# Antibody variants against a YlxP-like protein

Target, a YlxP-like protein: MSIGSLIIEAMIYNAQSLKQKRSVTKSVAARLKQRLNVSIAEINHQDVWQRTEWAIVSVSAEKKQAEKELQKAISILETYNDLEITNITWEWL

Starting antibody Fv: VH: QVQLVQSGAEVKKPGASVKVSCKAFGYIFLDHLMHWVRQAPGQGLEWVGWINPRRGRTNYAQKFQGRVTMTRDTSISTAYMELSRLRSDDTAVYYCARAISPDWDFDIWGQGTMVTVSS VL: DIQMTQSPSSVSASVGDRVTIACRASESISKYLNWYQQRPGKAPQLLIYAASSLQSGVPSRFSGSGSGTDFTLTINSLQPEDFATYYCQQSNPNPVTFGGGTKLEIK

Predicted complex (target, then binder):
Amino acid sequence: MSIGSLIIEAMIYNAQSLKQKRSVTKSVAARLKQRLNVSIAEINHQDVWQRTEWAIVSVSAEKKQAEKELQKAISILETYNDLEITNITWEWL
Amino acid sequence: QVQLVQSGAEVKKPGASVKVSCKAFGYIFLDHLMHWVRQAPGQGLEWVGWINPRRGRTNYAQKFQGRVTMTRDTSISTAYMELSRLRSDDTAVYYCARAISPDWDFDIWGQGTMVTVSS
Amino acid sequence: DIQMTQSPSSVSASVGDRVTIACRASESISKYLNWYQQRPGKAPQLLIYAASSLQSGVPSRFSGSGSGTDFTLTINSLQPEDFATYYCQQSNPNPVTFGGGTKLEIK
Repeated sequence: MSIGSLIIEAMIYNAQSLKQKRSVTKSVAARLKQRLNVSIAEINHQDVWQRTEWAIVSVSAEKKQAEKELQKAISILETYNDLEITNITWEWL
Repeated sequence: QVQLVQSGAEVKKPGASVKVSCKAFGYIFLDHLMHWVRQAPGQGLEWVGWINPRRGRTNYAQKFQGRVTMTRDTSISTAYMELSRLRSDDTAVYYCARAISPDWDFDIWGQGTMVTVSS
Repeated sequence: DIQMTQSPSSVSASVGDRVTIACRASESISKYLNWYQQRPGKAPQLLIYAASSLQSGVPSRFSGSGSGTDFTLTINSLQPEDFATYYCQQSNPNPVTFGGGTKLEIK
């Protein structure tokens, strides 16, 4: 059993309010949960318009499978033009 | 071992351009912003901008907009800063620095590249 | 842009003294405030991040405090290697800005 996590720092380039930021972050969370077997939470920057930090977690019997799922999460995030990934940290349990 | 190694000192005439390189070692180049900061002799630190190696997106301080271009070559983990139409007040040490989350603290700095602009 | 004001701009002190350096932001930056030391001829080095967290390898005589707009770097029992210039830096929000620096000189 492998538990993989990503700590992802991102900017939401054109956000001018917390409402605009939350629209983006809610869309991201819904899409990842719909498409992938992951859990996602915002773990920092809750009060900042232009920044977010997520933890994204996947569990699988095999490390390769959890890693593939987390790579798919990164790929989905990269489809958002108003989202700029600025830092990625991988952890494994 | 994480480190940033910059290109050597440059002497330029006013109106020329300079391109400084910064090679990253010991970490995943795509996963962190690279910032550029300069320091004129006897002066404080001045932020120039950043590049995200992942997509190549840049953000420049307004003072440098139109004169600075930041690029990278992901195959050799190297970032570049080019400053054009040089003036004597561009004489400075130019540093690259890695930013990390959550605070965008610059935990690793290059050794600096002295750029001298003189006629 | 958020302006960072450091004070004093310079200070003379002796080995063993306690020194306090202030940094004020023009608007609240929460705890998104970092401190750097720069020795002559060297690149800056990170001392403190998130206002009060000590970077690995930094001696415990350095400490940071504050949140919002008012921040302090304190150096207890100065050592000869501490005579340097100190900068604060913020990145909340973008763009990044530095304080003007505080030069710490031997008396």

The site centres on the target strand running from L83 to W90. VH D31 and VH L33 pair with its backbone at I88 and T86, while CDR-H2 meets the acidic E78 and E84. CDR-H3 and VL cover a neighbouring target patch formed by E9, M11, H45 and R51.

Antibody residues carry a VH or VL label, and unlabelled residues belong to the target. Numbering is sequential along each chain. All structures and binding effects here come from computation rather than measurement. Each variant is built on and compared with the working design, the best one so far.

## 1. VH D31Y+H32Q+P102S

VH D31Y+H32Q+P102S is predicted to be neutral, so the starting Fv remains the working design. The tyrosine keeps the backbone pairing with I88 and adds packing and a hydrogen bond to W90. The glutamine preserves the bond to N87, and the serine extends backbone bonding from R51 to E9 and H45. Losses elsewhere, including the bond from VH N52 to the I85 backbone, may offset these gains.

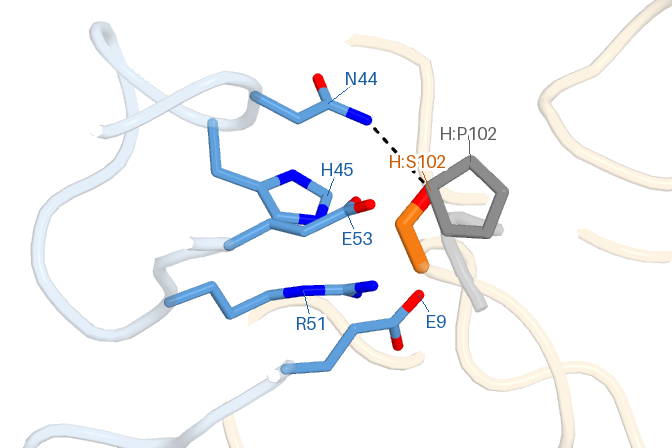
VH P102S near target E9, H45 and R51, with the old side chain gray, the new one orange and target residues blue. Dashes in these pictures mark polar contacts in a single prediction; the discussion ignores those that don't recur across predictions.

## 2. VH A99H

VH A99H gives a better predicted binder and becomes the working design. The alanine only grazes N87, and the histidine lies just as lightly against T86 and N87. The benefit may be indirect: VH D31 gains hydrogen bonds to N87 and W90, although VL Y32 lets go of H45.

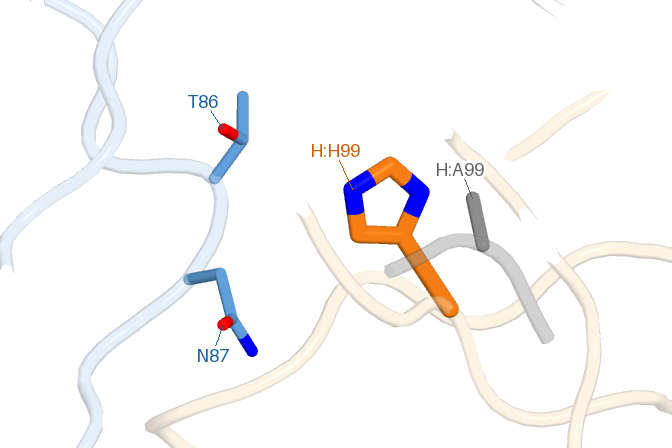
VH A99H beside target T86 and N87.

## 3. VH D31F

VH D31F is predicted to be strongly deleterious and is dropped. The phenylalanine retains the backbone bonds to N87 and I88, and trades the aspartate's hydrogen bond to W90 for packing against it. An aromatic ring looks reasonable beside isoleucine and tryptophan, and the contacts do not explain so large a penalty.

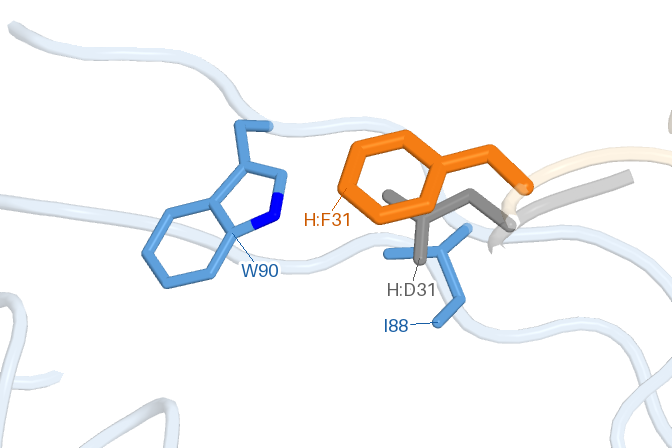
VH D31F beside target I88 and W90.

## 4. VH P102G

With VH P102G, predicted binding is about the same, and the working design stands. This position bonds to R51 through its backbone, which glycine supplies as readily as proline. VL Y32 regains H45, while VH D31 loses its bonds to N87 and W90, so the changes may roughly cancel.

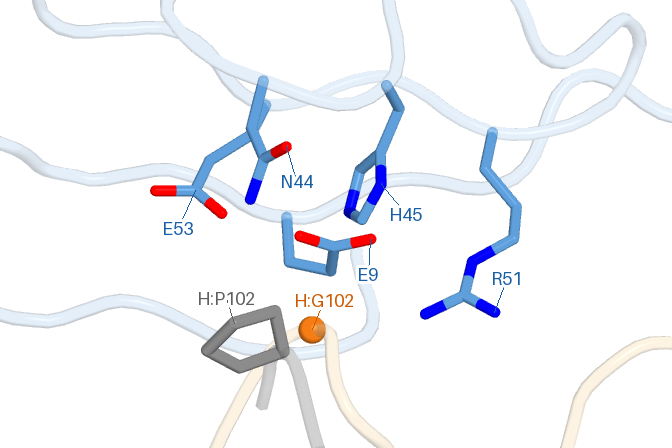
VH P102G among target E9, H45 and R51.

## 5. VH D31F+P102G + VL P95S

Combining VH D31F+P102G with VL P95S yields a much better predicted binder, and all three mutations are carried forward. The phenylalanine again rests on I88 and W90, the glycine keeps the bond to R51, and VL position 95 makes no lasting target contact as either residue. VH I100 gains a backbone bond to N87 as VH positions 31 and 32 lose their bonds to it, and VL Y32 recovers H45.

Singly, VH D31F is strongly unfavorable and VH P102G neutral, while VL P95S is untested alone. Removing two prolines may let the CDR3 loops settle in a way that accommodates the phenylalanine, but the gain can only be assigned to the combination.

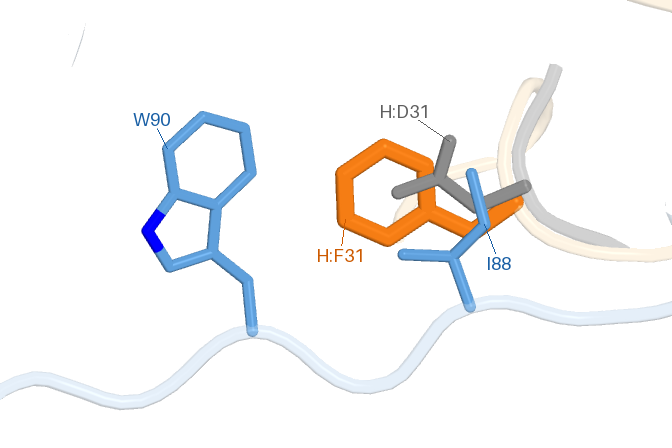
VH D31F in this variant, with target I88 and W90.

## 6. VH R55H+R57N+G102E

The VH R55H+R57N+G102E variant is expected to be a much weaker binder and is set aside. In the working design, VH R55 forms salt bridges with E78 and E84, and VH R57 with E84. Their replacements offer only hydrogen bonds to E84. The new glutamate bonds to N44 but puts a negative charge near E9 and E53. Lost attraction and added repulsion probably both contribute.

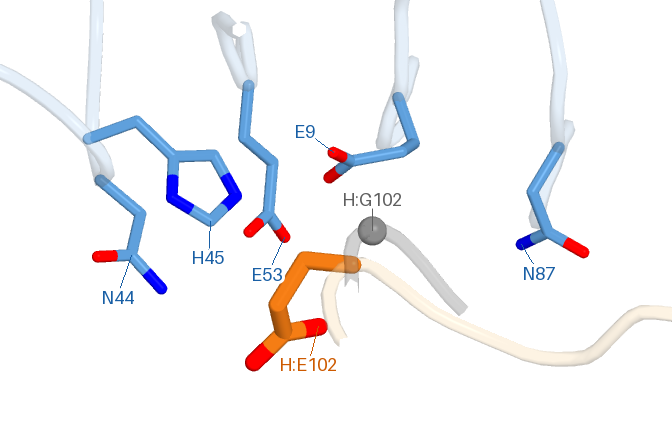
VH G102E near target E9, N44, H45 and E53.

## 7. VH I100Q+D103N + VL N92E

VH I100Q+D103N together with VL N92E is predicted to be beneficial, making this the working design. All three new residues sit at the fringe of the interface: the glutamine near N87, the asparagine near H45 and R51, and the glutamate near R51. The backbone bond from VH position 100 to N87 disappears, but VH H32 bonds to N87 again and VL P93 settles against M11. These small rearrangements do not single out a cause.

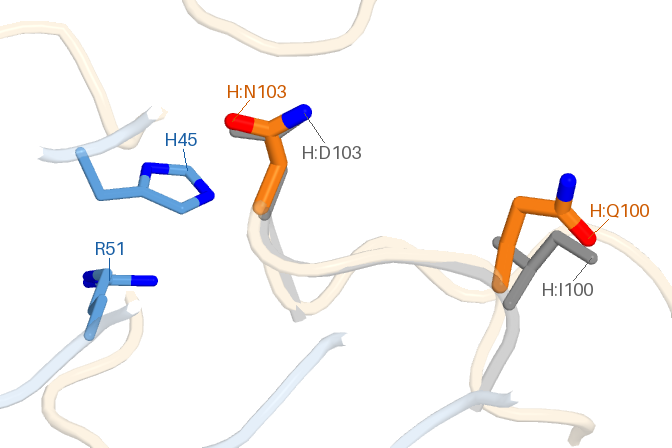
VH I100Q+D103N with target H45 and R51.

## 8. VL Y32I

VL Y32I makes a poorer predicted binder and is not kept. The tyrosine hydrogen-bonds to H45 and lies across H45, V48 and R51, whereas isoleucine reaches only V48. VH W50 and VL P93 also lose their packing on M11. This partly polar patch appears to suit a broad ring with a hydroxyl better than a short aliphatic branch.

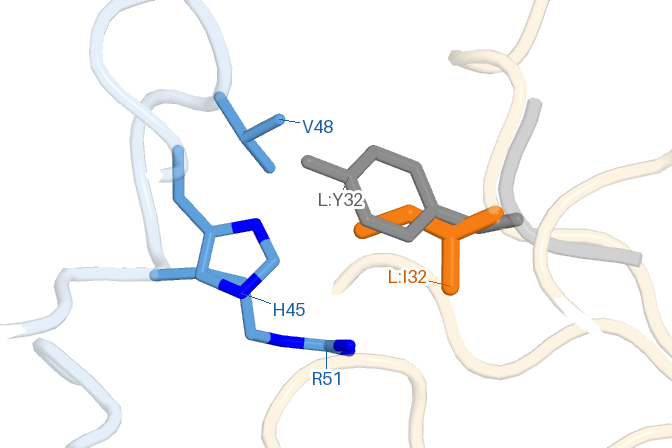
VL Y32I against target H45, V48 and R51.

## 9. VH R54M+W104L + VL S91E

By the score, VH R54M+W104L with VL S91E is far inferior, and it is discarded. The variant cannot be placed reliably on the target, so only the old contacts can be read. VH R54 forms a salt bridge with E78, VH W104 covers M11, and the VL S91 backbone bonds to R51. Removing the charge and the large ring could be costly, but the three effects cannot be separated.

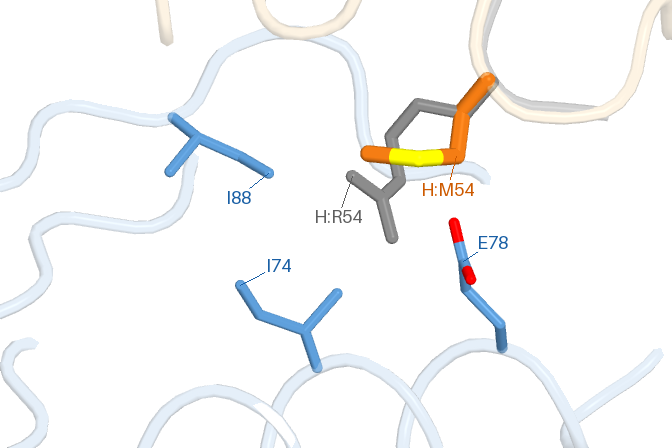
VH R54M laid onto the working design's pose, near target I74, E78 and I88.

## 10. VH H32R+R55K + VL Y32I

Weaker binding is expected from VH H32R+R55K plus VL Y32I, so the working design stays. VH R32 leans on N87 without the histidine's hydrogen bond, while VH K55 packs against E78 as the arginine does. VL I32 again holds only V48. Since that mutation is unfavorable alone, the result says little about the VH pair.

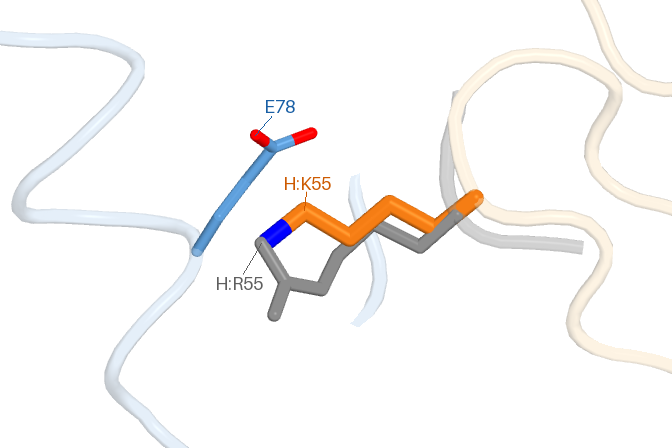
VH R55K beside target E78.

## 11. VL N94F

VL N94F is neutral in the prediction and is not adopted. The asparagine rests on Y13, whereas the phenylalanine lies against M11 and Q50. VL E92 gains a salt bridge with R51, but VL P93 loses M11. The ring seems to redistribute contacts without improving the overall fit.

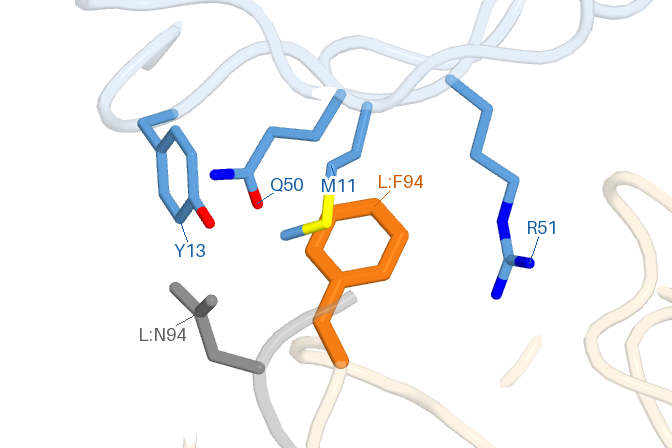
VL N94F among target M11, Y13, Q50 and R51.

## 12. VH F31R+G102R + VL P93I

VH F31R+G102R with VL P93I is a much poorer predicted binder and goes no further. VH R31 gives up the packing on I88 and W90, and the backbone pairings with both I88 and T86 are lost. VL I93 keeps none of the proline's contacts with M11, Q50 and R51. VH R102 does form a salt bridge with E53, apparently too little to make up for the loosened strand and lost packing.

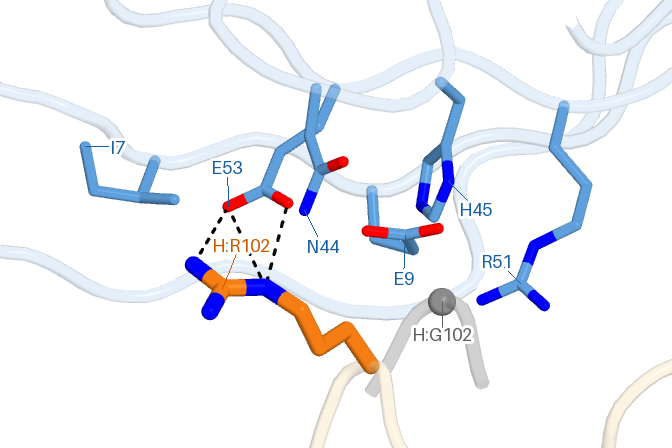
VH G102R near target E9, R51 and E53.

## 13. VH R57S + VL P93W+N94I

Together, VH R57S and VL P93W+N94I are predicted to be deleterious, and none is retained. The serine reduces a salt bridge with E84 to a hydrogen bond. Despite its size, the tryptophan keeps only Q50 among the proline's partners, while the isoleucine holds Y13 and adds M11. The cost plausibly lies in the lost charge pair, the lost proline packing, or both.

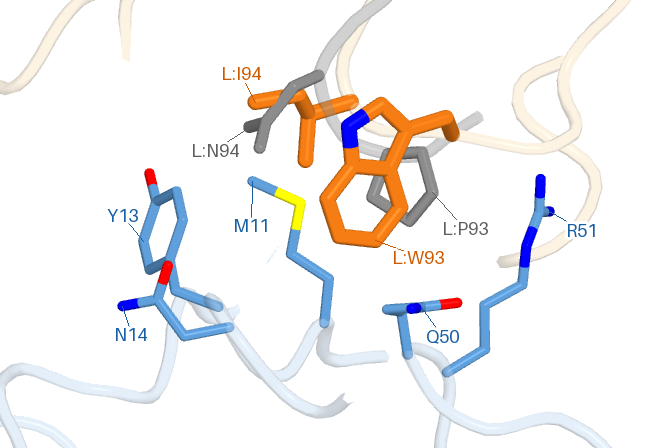
VL P93W+N94I with target M11, Y13, Q50 and R51.

## 14. VL P93E

VL P93E is inferior by the score, leaving the working design unchanged. The glutamate touches Q50 but gives up the packing on M11 and R51, and it forms no salt bridge with that arginine. Proline's compact ring probably fits this surface better, and may also hold the loop in shape.

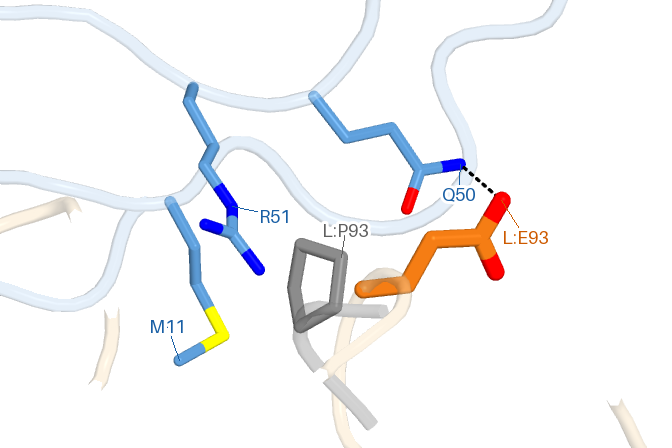
VL P93E beside target M11, Q50 and R51.

## 15. VH F31N+R57D+G102R

VH F31N+R57D+G102R is expected to be a far weaker binder and is rejected. The asparagine preserves the backbone pairing with I88 but leaves W90 uncovered. The aspartate turns a salt bridge with E84 into a close approach of like charges, a likely penalty. VH R102 again pairs with E53 without rescuing the variant.

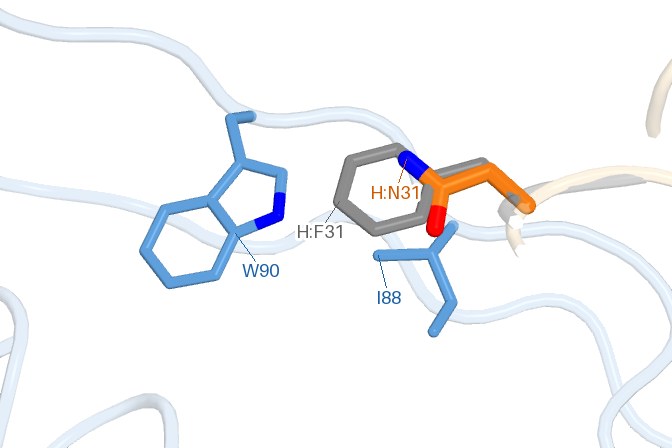
VH F31N beside target I88 and W90.

## The final design and what the target wants

The best design is variant 7, a much better predicted binder than the start, with a confidently modelled interface. It carries VH D31F+A99H+I100Q+P102G+D103N and VL N92E+P95S.

Final sequence: VH: QVQLVQSGAEVKKPGASVKVSCKAFGYIFLFHLMHWVRQAPGQGLEWVGWINPRRGRTNYAQKFQGRVTMTRDTSISTAYMELSRLRSDDTAVYYCARHQSGNWDFDIWGQGTMVTVSS VL: DIQMTQSPSSVSASVGDRVTIACRASESISKYLNWYQQRPGKAPQLLIYAASSLQSGVPSRFSGSGSGTDFTLTINSLQPEDFATYYCQQSEPNSVTFGGGTKLEIK

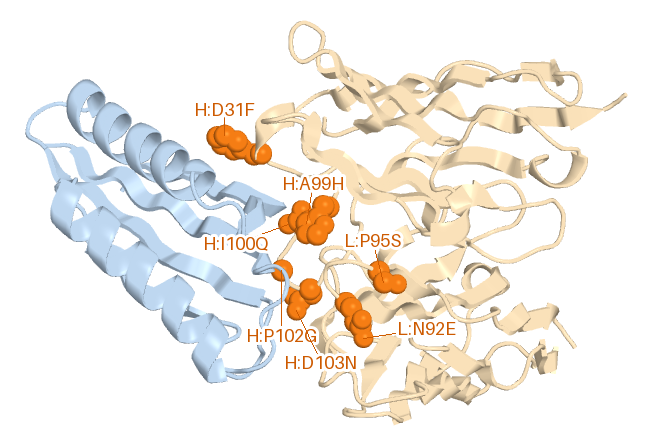
The whole final complex, with the target pale blue, the antibody pale orange and side chains that differ from the start as orange spheres.

The predictions favor a binder that pairs with the target strand, through the backbones of VH 31 and VH 33 at I88 and T86. VH H32 bonds to N87 between them, and VH H99, beneficial on its own, ends up against T86. Phenylalanine at VH 31 covers I88 and W90, but its value depends on context: it enters favorably only alongside VH P102G and VL P95S.

Opposite E78 and E84, the favored CDR-H2 keeps arginines at VH 54, 55 and 57, with VH N52 adding hydrogen bonds. On the neighbouring patch, the predictions favor rings: VH W50 and VH W104 over M11, VL Y32 across H45, V48 and R51, and VL P93 against M11, Q50 and R51. Single mutations directly support the two VL preferences, while VL 94 tolerates either asparagine or phenylalanine.

Small residues are accommodated at VH 102. Glutamate and arginine there appear only in much poorer predicted binders, though always with other mutations. With the same caution, the predictions argue against placing acids beside E9, E53 or E84, removing the CDR-H2 charges, or giving up backbone pairing and close packing for one new salt bridge.